# Fitting a minibinder to the strand and helices of Rpo4

The surface this binder covers has two parts: an exposed strand near the start of the target chain, and neighboring helices that mix hydrophobic and charged side chains. It belongs to Rpo4, a DNA-directed RNA polymerase subunit from a Candidatus Woesearchaeota archaeon. All structures and binding outcomes here are computed, not measured.

Target sequence: MGNVKILSEEPLTLSEVKTKLTEIKKRDKELSERGEKVREYLETFASLDTKKVKEIREKLVGLNIPRLKERHYAKVIDIMPTEIDSLRLLFSAEAVTVKQEDLKRIVDIVNEYT

Starting binder: GRRILTIYIIIALFNKETKDFKVMFLEVDKEDVKQALEKLGGDDVEKLKEKSEKNAIEKFENSGKYIIIDAEVFVVEDQ

Backbone model:
């Protein structure tokens, strides 16, 4: 027994993982050693509340940019790049090229929340 | 009577290769559930959940790609 079917996969932003680890620690009174290292990392970098994360994600997905996947939008939310050059650098690191028009649409959404 | 159970698992994990987090929503193979329940005498749903969780965690850990953050198992009885 061990065969499983993957019904869905959903990338998580840093804020969503921070919330999840907090819930796990409250439930179990402890985290695994690796979970604690991740939690410490997230204390430094995950500042957006999850309601805003949900709103931003919905708006980004709604742009319908063909080459971008959920993991790209999770990275945008994690970094919140406010300028096109910053966003272009982010996508260059992900080996994806996005045209200028779409970069501007993304940056405009990010600036609504900054 | 005879029970027909569906087992779902939610796994939160870190992908060491892509350096990102995700949640997977899984369904355990229905025939595997049926056979496991029969081996347990048809009634030990809690043991069935434990085995299902352990097998799913091992599957993803044994790939070498993931760190498992959490897993949660849900059992639904079919009509």
């Amino acid at each position: 027994m061990g065969n499983v079917k993957i019904l869905s996969e959903e990338p998580l932003t840093l804020s969503e993982v921070k919330t999840k680890l907090t819930e796990i620690k409250k439930r179990d009174k402890e985290l695994s050693e690796r979970g604690e290292k991740v939690r410490e990392y997230l204390e430094t970098f995950a500042s957006l509340d999850t309601k805003k994360v949900k709103e931003i994600r919905e708006k980004l997905v709604g742009l319908n940019i063909p080459r971008l996947k959920e993991r790209h939008y999770a990275k945008v939310i994690d970094i919140m790049p406010t300028e096109i050059d910053s966003l272009r650098l982010l996508f260059s690191a992900e080996a994806v090229t996005v045209k200028q028009e779409d970069l501007k649409r993304i940056v405009d959404i990010v600036n609504e929340y900054t | 009577g005879r029970r027909i159970l569906t087992i779902y698992i939610i796994i939160a994990l870190f992908n060491k290769e892509t350096k990102d987090f995700k949640v997977m929503f899984l369904e355990v193979d229905k025939e595997d559930v049926k056979q496991a329940l029969e081996k347990l005498g048809g009634d030990d749903v809690e043991k069935l959940k434990e085995k299902s969780e352990k097998n799913a965690i091992e599957k993803f850990e044994n790939s070498g790609k993931y760190i498992i953050i959490d897993a949660e198992v849900f059992v639904v009885e079919d009509q």

The 79-residue binder lays its second strand along the target's strand, pairing backbone to backbone, while its third strand faces the helices. Each design is compared with the baseline, the best design so far.

## D32N and D70I

With D32N and D70I, the predicted binding outlook is negative. In the binder's first helix, Asp32 touches target Met1 and hydrogen-bonds to Asn3. On its third strand, Asp70 forms salt bridges with target Lys20 and Arg27. Both negative charges disappear and the model finds no reliable pose, though either substitution could be responsible.

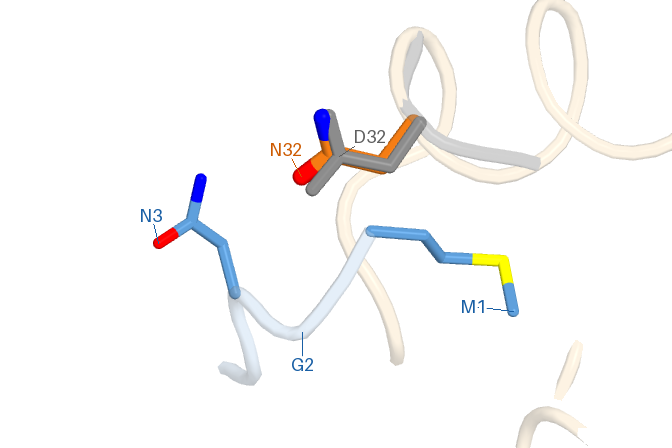
D32N beside target Met1, Gly2 and Asn3, with the old side chain in gray, the new one in orange and target residues in blue. These views use one predicted model apiece and draw its polar contacts as dashes; the description keeps to bonds found in a majority of the models.

## I67E

Predicted binding strength for I67E is lower than for the baseline. Binder Ile67, on the third strand, rests against target Arg34. Glutamate might seem a natural partner for arginine, but no convincing complex emerges. Perhaps this position needs nonpolar contact with the arginine's carbon stem.

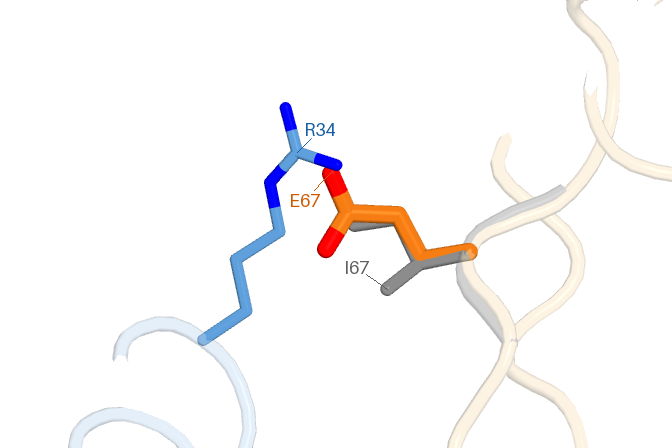
I67E next to target Arg34.

## F25Y and E27L

With F25Y and E27L, predicted affinity stays about the same. Both second-strand positions keep their backbone hydrogen bonds. Tyr25 trades phenylalanine's contact with target Leu7 for one with Ser8 and a hydrogen bond to Glu10, while Leu27 touches Leu7 as glutamate did. Neither is kept.

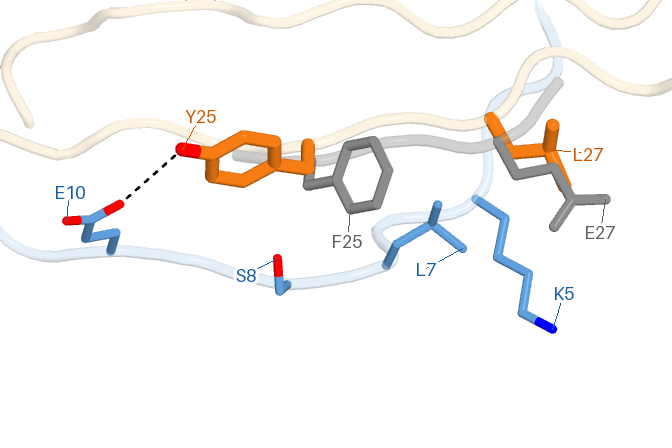
F25Y and E27L with target Lys5, Leu7, Ser8 and Glu10.

## K22R and E27D

Once K22R and E27D are introduced, the modelled interaction weakens. On the binder's pairing strand, Lys22 forms a salt bridge with target Glu9, and Glu27 leans on Leu7. Both charges are preserved, yet the pose becomes uncertain. Altered side-chain shape, or aspartate's poor fit in strands, may contribute.

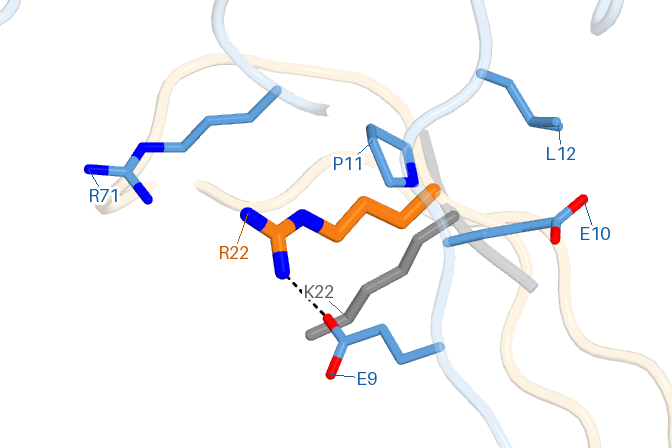
K22R near target Glu9, Glu10, Pro11, Leu12 and Arg71.

## D70Q

The D70Q variant performs worse than the baseline in the prediction, with no dependable pose. Glutamine can hydrogen-bond, but cannot replace binder Asp70's salt bridges to target Lys20 and Arg27. This lone substitution suggests that the starting interface leans on that charge.

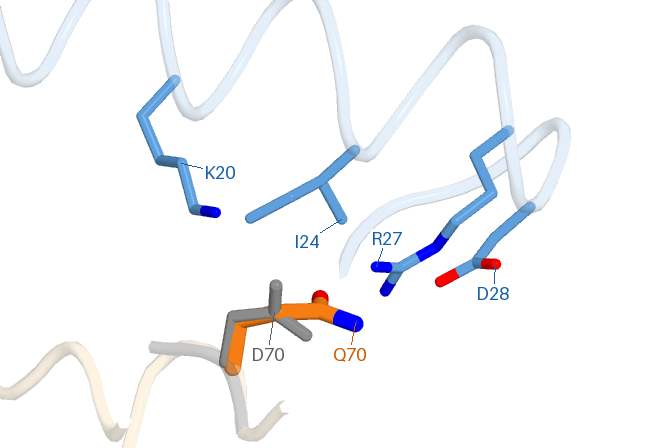
D70Q among target Lys20, Ile24, Arg27 and Asp28.

## F21E and N55Y

Together, F21E and N55Y are predicted to disfavor binding. Binder Phe21, on the second strand, nestles against target Leu14, Val17 and Val38, a greasy setting for a charge. Asn55, in the second helix, hydrogen-bonds to the backbone of target Met1. Either loss could explain why the complex no longer settles.

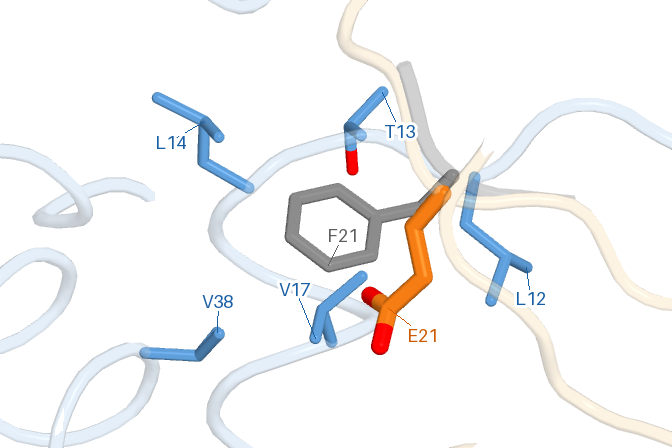
F21E with target Leu12, Leu14, Val17 and Val38.

## F60I

For F60I, the computed binding outlook is negative, and the binder's placement is unclear. Phe60, in its second helix, only grazes target Val4, so the contacts do not explain the result. The ring may support the binder's own fold.

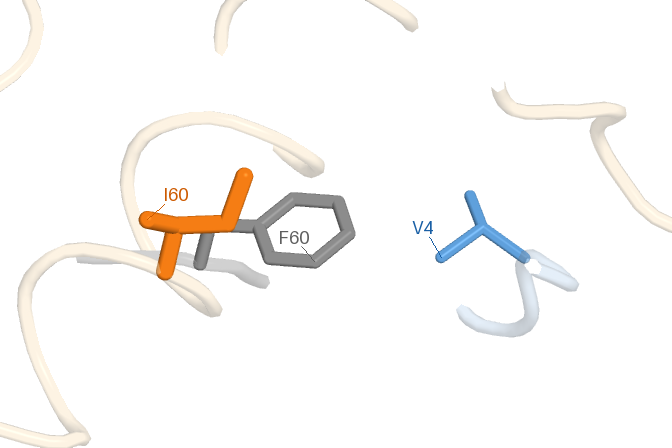
F60I near target Val4.

## F21Y and I67Y

Predicted binding with F21Y and I67Y falls below the baseline. The first adds a hydroxyl where the binder meets target Leu14, Val17 and Val38; the second puts a bulky ring where isoleucine met Arg34. Either could be a poor fit, and no trustworthy pose remains.

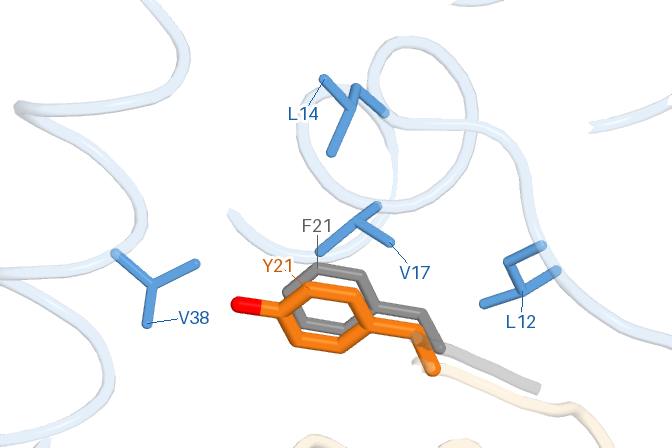
F21Y with target Leu12, Leu14, Val17 and Val38.

## A12I and F25R

With A12I and F25R, predicted affinity increases greatly. On the binder's first strand, Ala12 has no consistent contact, whereas the larger Ile12 reaches target Lys20. Arg25 keeps the backbone bonds to target Leu7 and Ser8 but loses the side-chain packing on Leu7. The added reach is a plausible cause, though the effects are not separated. This pair becomes the baseline.

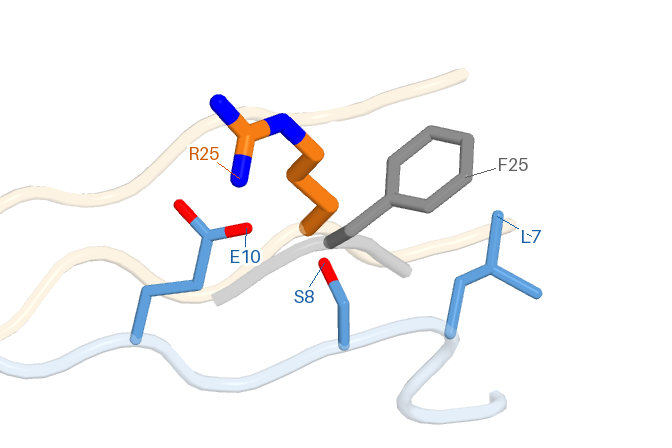
F25R beside target Leu7, Ser8 and Glu10.

## L26Y

After L26Y, the modelled interaction is essentially unaltered. Binder Leu26, on the pairing strand, touches target Val4 and Ile6; tyrosine keeps only Val4. A few other strand contacts fade, while binder Asp20 gains one with target Lys75. Leucine stays.

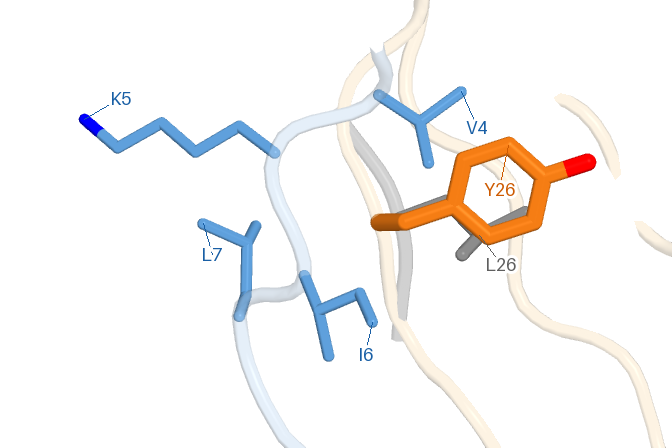
L26Y along target Val4, Lys5, Ile6 and Leu7.

## V23A

V23A performs on par with the baseline in the model. Shrinking this second-strand residue removes packing against target Glu10, but preserves the backbone bond to it and the contact with Leu12. The extra bulk appears dispensable, though valine remains.

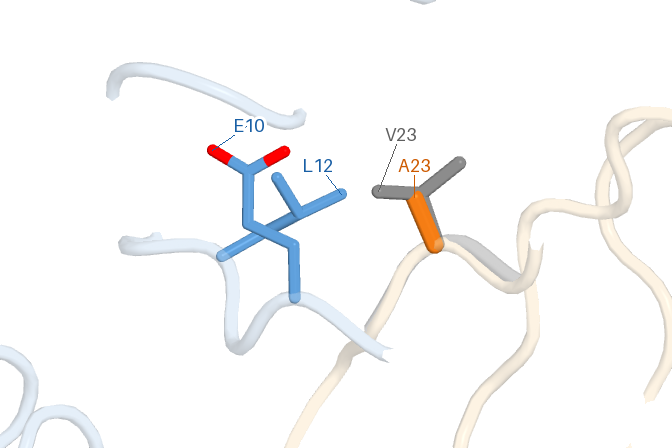
V23A beside target Glu10 and Leu12.

## K19D and E72Q

Applied to the baseline, K19D and E72Q are predicted to be binding-neutral. Position 19, on the binder's second strand, keeps a backbone-mediated hydrogen bond with target Lys75 despite the charge reversal. On the third strand, Gln72 replaces a salt bridge to target Arg27 with a hydrogen bond and packing, which may compensate. Neither is adopted.

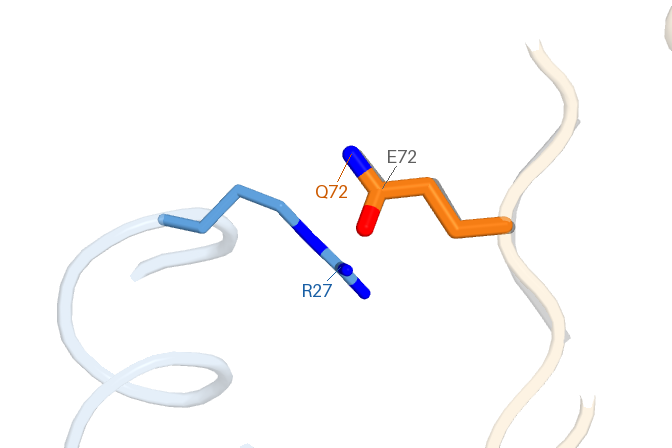
E72Q next to target Arg27.

## K22S and R25F

With K22S and R25F, the predicted binding outlook is positive. Ser22 gives up the salt bridge to target Glu9, while the restored Phe25 again packs against Leu7.

Contacts shift elsewhere too. Binder Ile12 reaches target Leu21, Phe60 meets Ile6, and Asp70 leaves Ile24 and Arg27, now lying by Leu31 and Ser32. The gain may reflect this broader reseating. Both substitutions enter the baseline.

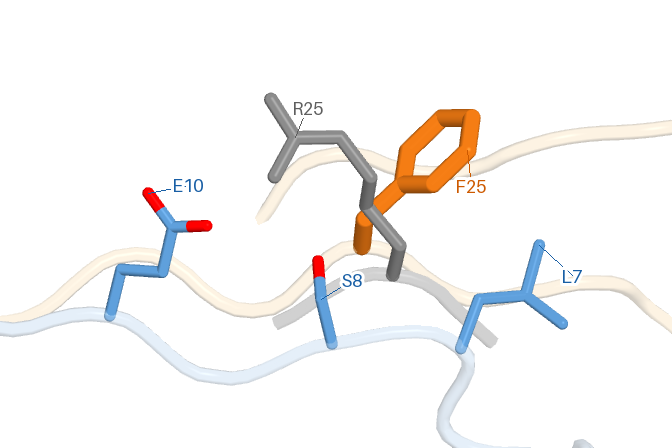
R25F beside target Leu7, Ser8 and Glu10.

## I12G and D29E

Predicted binding strength with I12G and D29E is far below the baseline, and the pose is unresolved. Glycine removes the side chain that touches target Lys20 and Leu21, and may loosen the binder's first strand. D29E lengthens a loop residue whose backbone pairs with target Asn3. Their shares of the damage are unknown.

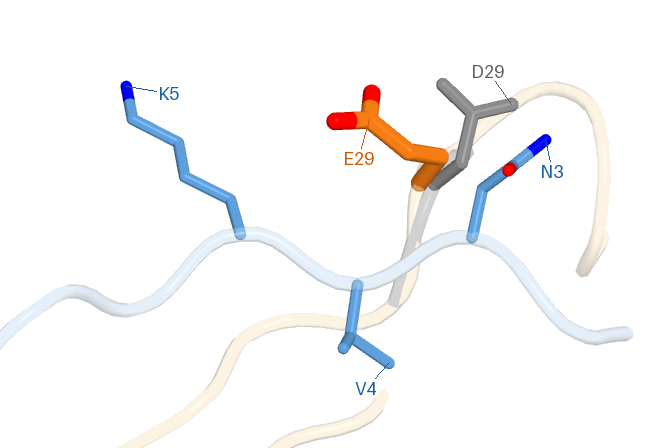
D29E near target Asn3, Val4 and Lys5.

## I68W

With I68W, computed affinity stays put. This third-strand position retains its backbone-mediated hydrogen bond with target Arg34, and the large ring adds contact with Ser32. Binder Asp70 gains target Leu21 while Ile12 loses Lys20, so the changes may cancel. The baseline stands.

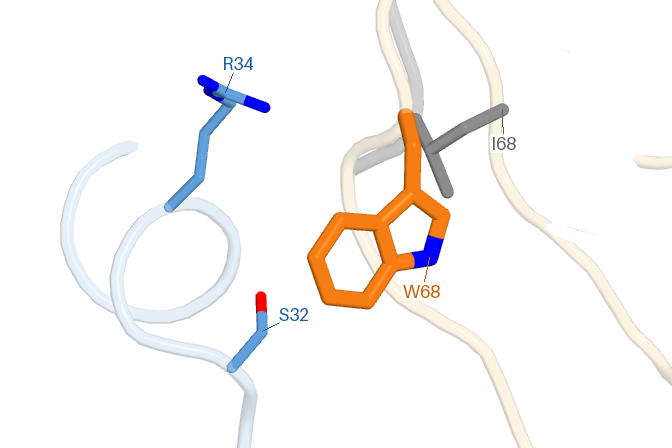
I68W with target Ser32 and Arg34.

## N55I and D70M

Once N55I and D70M are introduced, the predicted interaction weakens. Ile55 touches target Met1 and Gly2 but cannot make asparagine's hydrogen bond. Met70 packs against target Leu21 and Ile24, giving up aspartate's hydrogen bonds to Ser32, and binder Ile12 loses Leu21. The new nonpolar contacts apparently do not repay the losses.

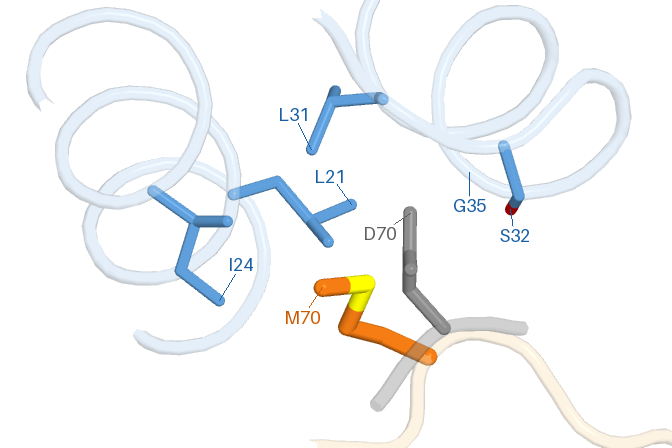
D70M among target Leu21, Ile24, Leu31, Ser32 and Gly35.

## F74D

F74D performs better than the baseline in the prediction. On the binder's third strand, Phe74 only brushes target Arg27, whereas aspartate forms a salt bridge with it. Neighboring Val73 gains a backbone hydrogen bond to the same arginine. These gains seem to outweigh the approach of binder Lys49's like charge, and Asp74 joins the baseline.

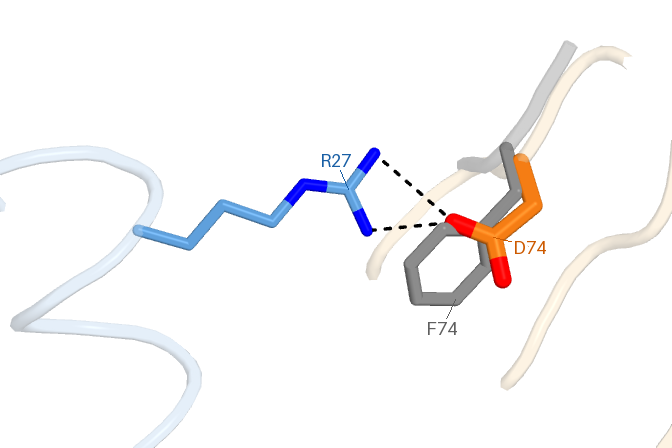
F74D next to target Arg27.

## V23A and F25R

Together, V23A and F25R are binding-neutral in the model, and are not kept. Both retain their backbone pairing and their packing on target Leu12 and Leu7, respectively, though binder Ile12 loses Leu21. Arginine's lack of benefit here suggests, without proving, that Ile12 drove the earlier large gain.

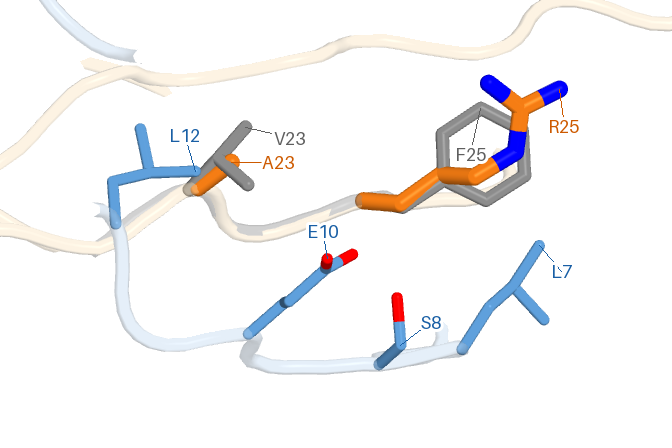
V23A and F25R along target Leu7, Ser8, Glu10 and Leu12.

## T18I and F60S

For T18I and F60S, the predicted binding outlook is strongly negative, with no credible pose. Binder Thr18, in a loop, scarcely meets target Lys75, while Phe60 now packs against Ile6. Losing that ring is the likelier cause, given the result for F60I, but T18I may contribute.

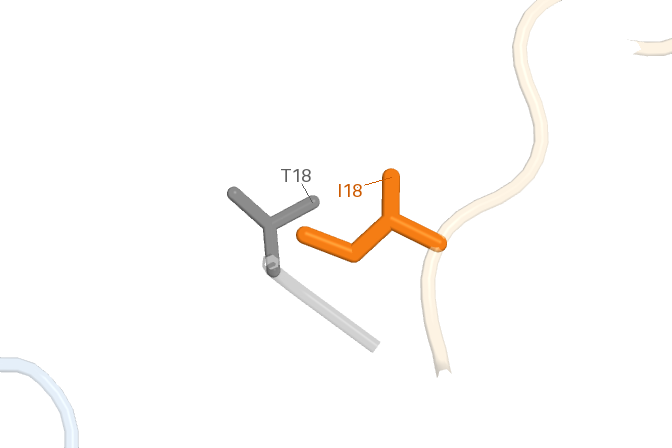
T18I in its binder loop, with no target residue close enough to be drawn.

## The resulting binder

The best design carries A12I, K22S and F74D, with Phe25 restored. Its modelled interface is confident, and its predicted binding is far better than the start's.

Final binder: GRRILTIYIIIILFNKETKDFSVMFLEVDKEDVKQALEKLGGDDVEKLKEKSEKNAIEKFENSGKYIIIDAEVDVVEDQ

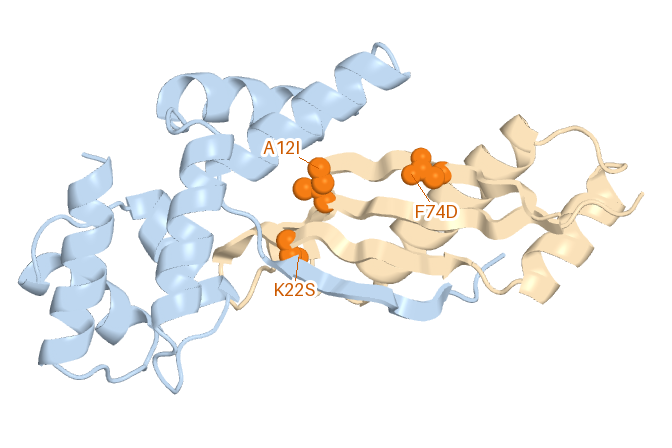
The final complex, with the target in pale blue, the binder in pale orange and side chains that differ from the start as orange spheres.

## What Rpo4 wants from a binder

The predictions favor backbone pairing from binder positions 21, 23, 25, 27 and 29 to the target stretch from Asn3 to Leu12. Side chains at 23, 25 and 26 have some latitude, and position 22 can do without its salt bridge.

Around that pairing, they favor hydrophobic support: binder Ile12 against target Lys20 and Leu21, Phe21 against Leu14 and Val17, Phe60 against Ile6, and Ile67 against Arg34. The preferred polar contacts are binder Asp70 with target Ser32, Asp74 with Arg27, and Asn55 and Asp32 with the start of the target chain.

The clearest things to avoid are shrinking Phe60, placing glutamate at 67 and neutralizing Asp70. Glycine at 12, polar groups at 21 and bulkier residues at 55 also look risky, although each appears only alongside another substitution.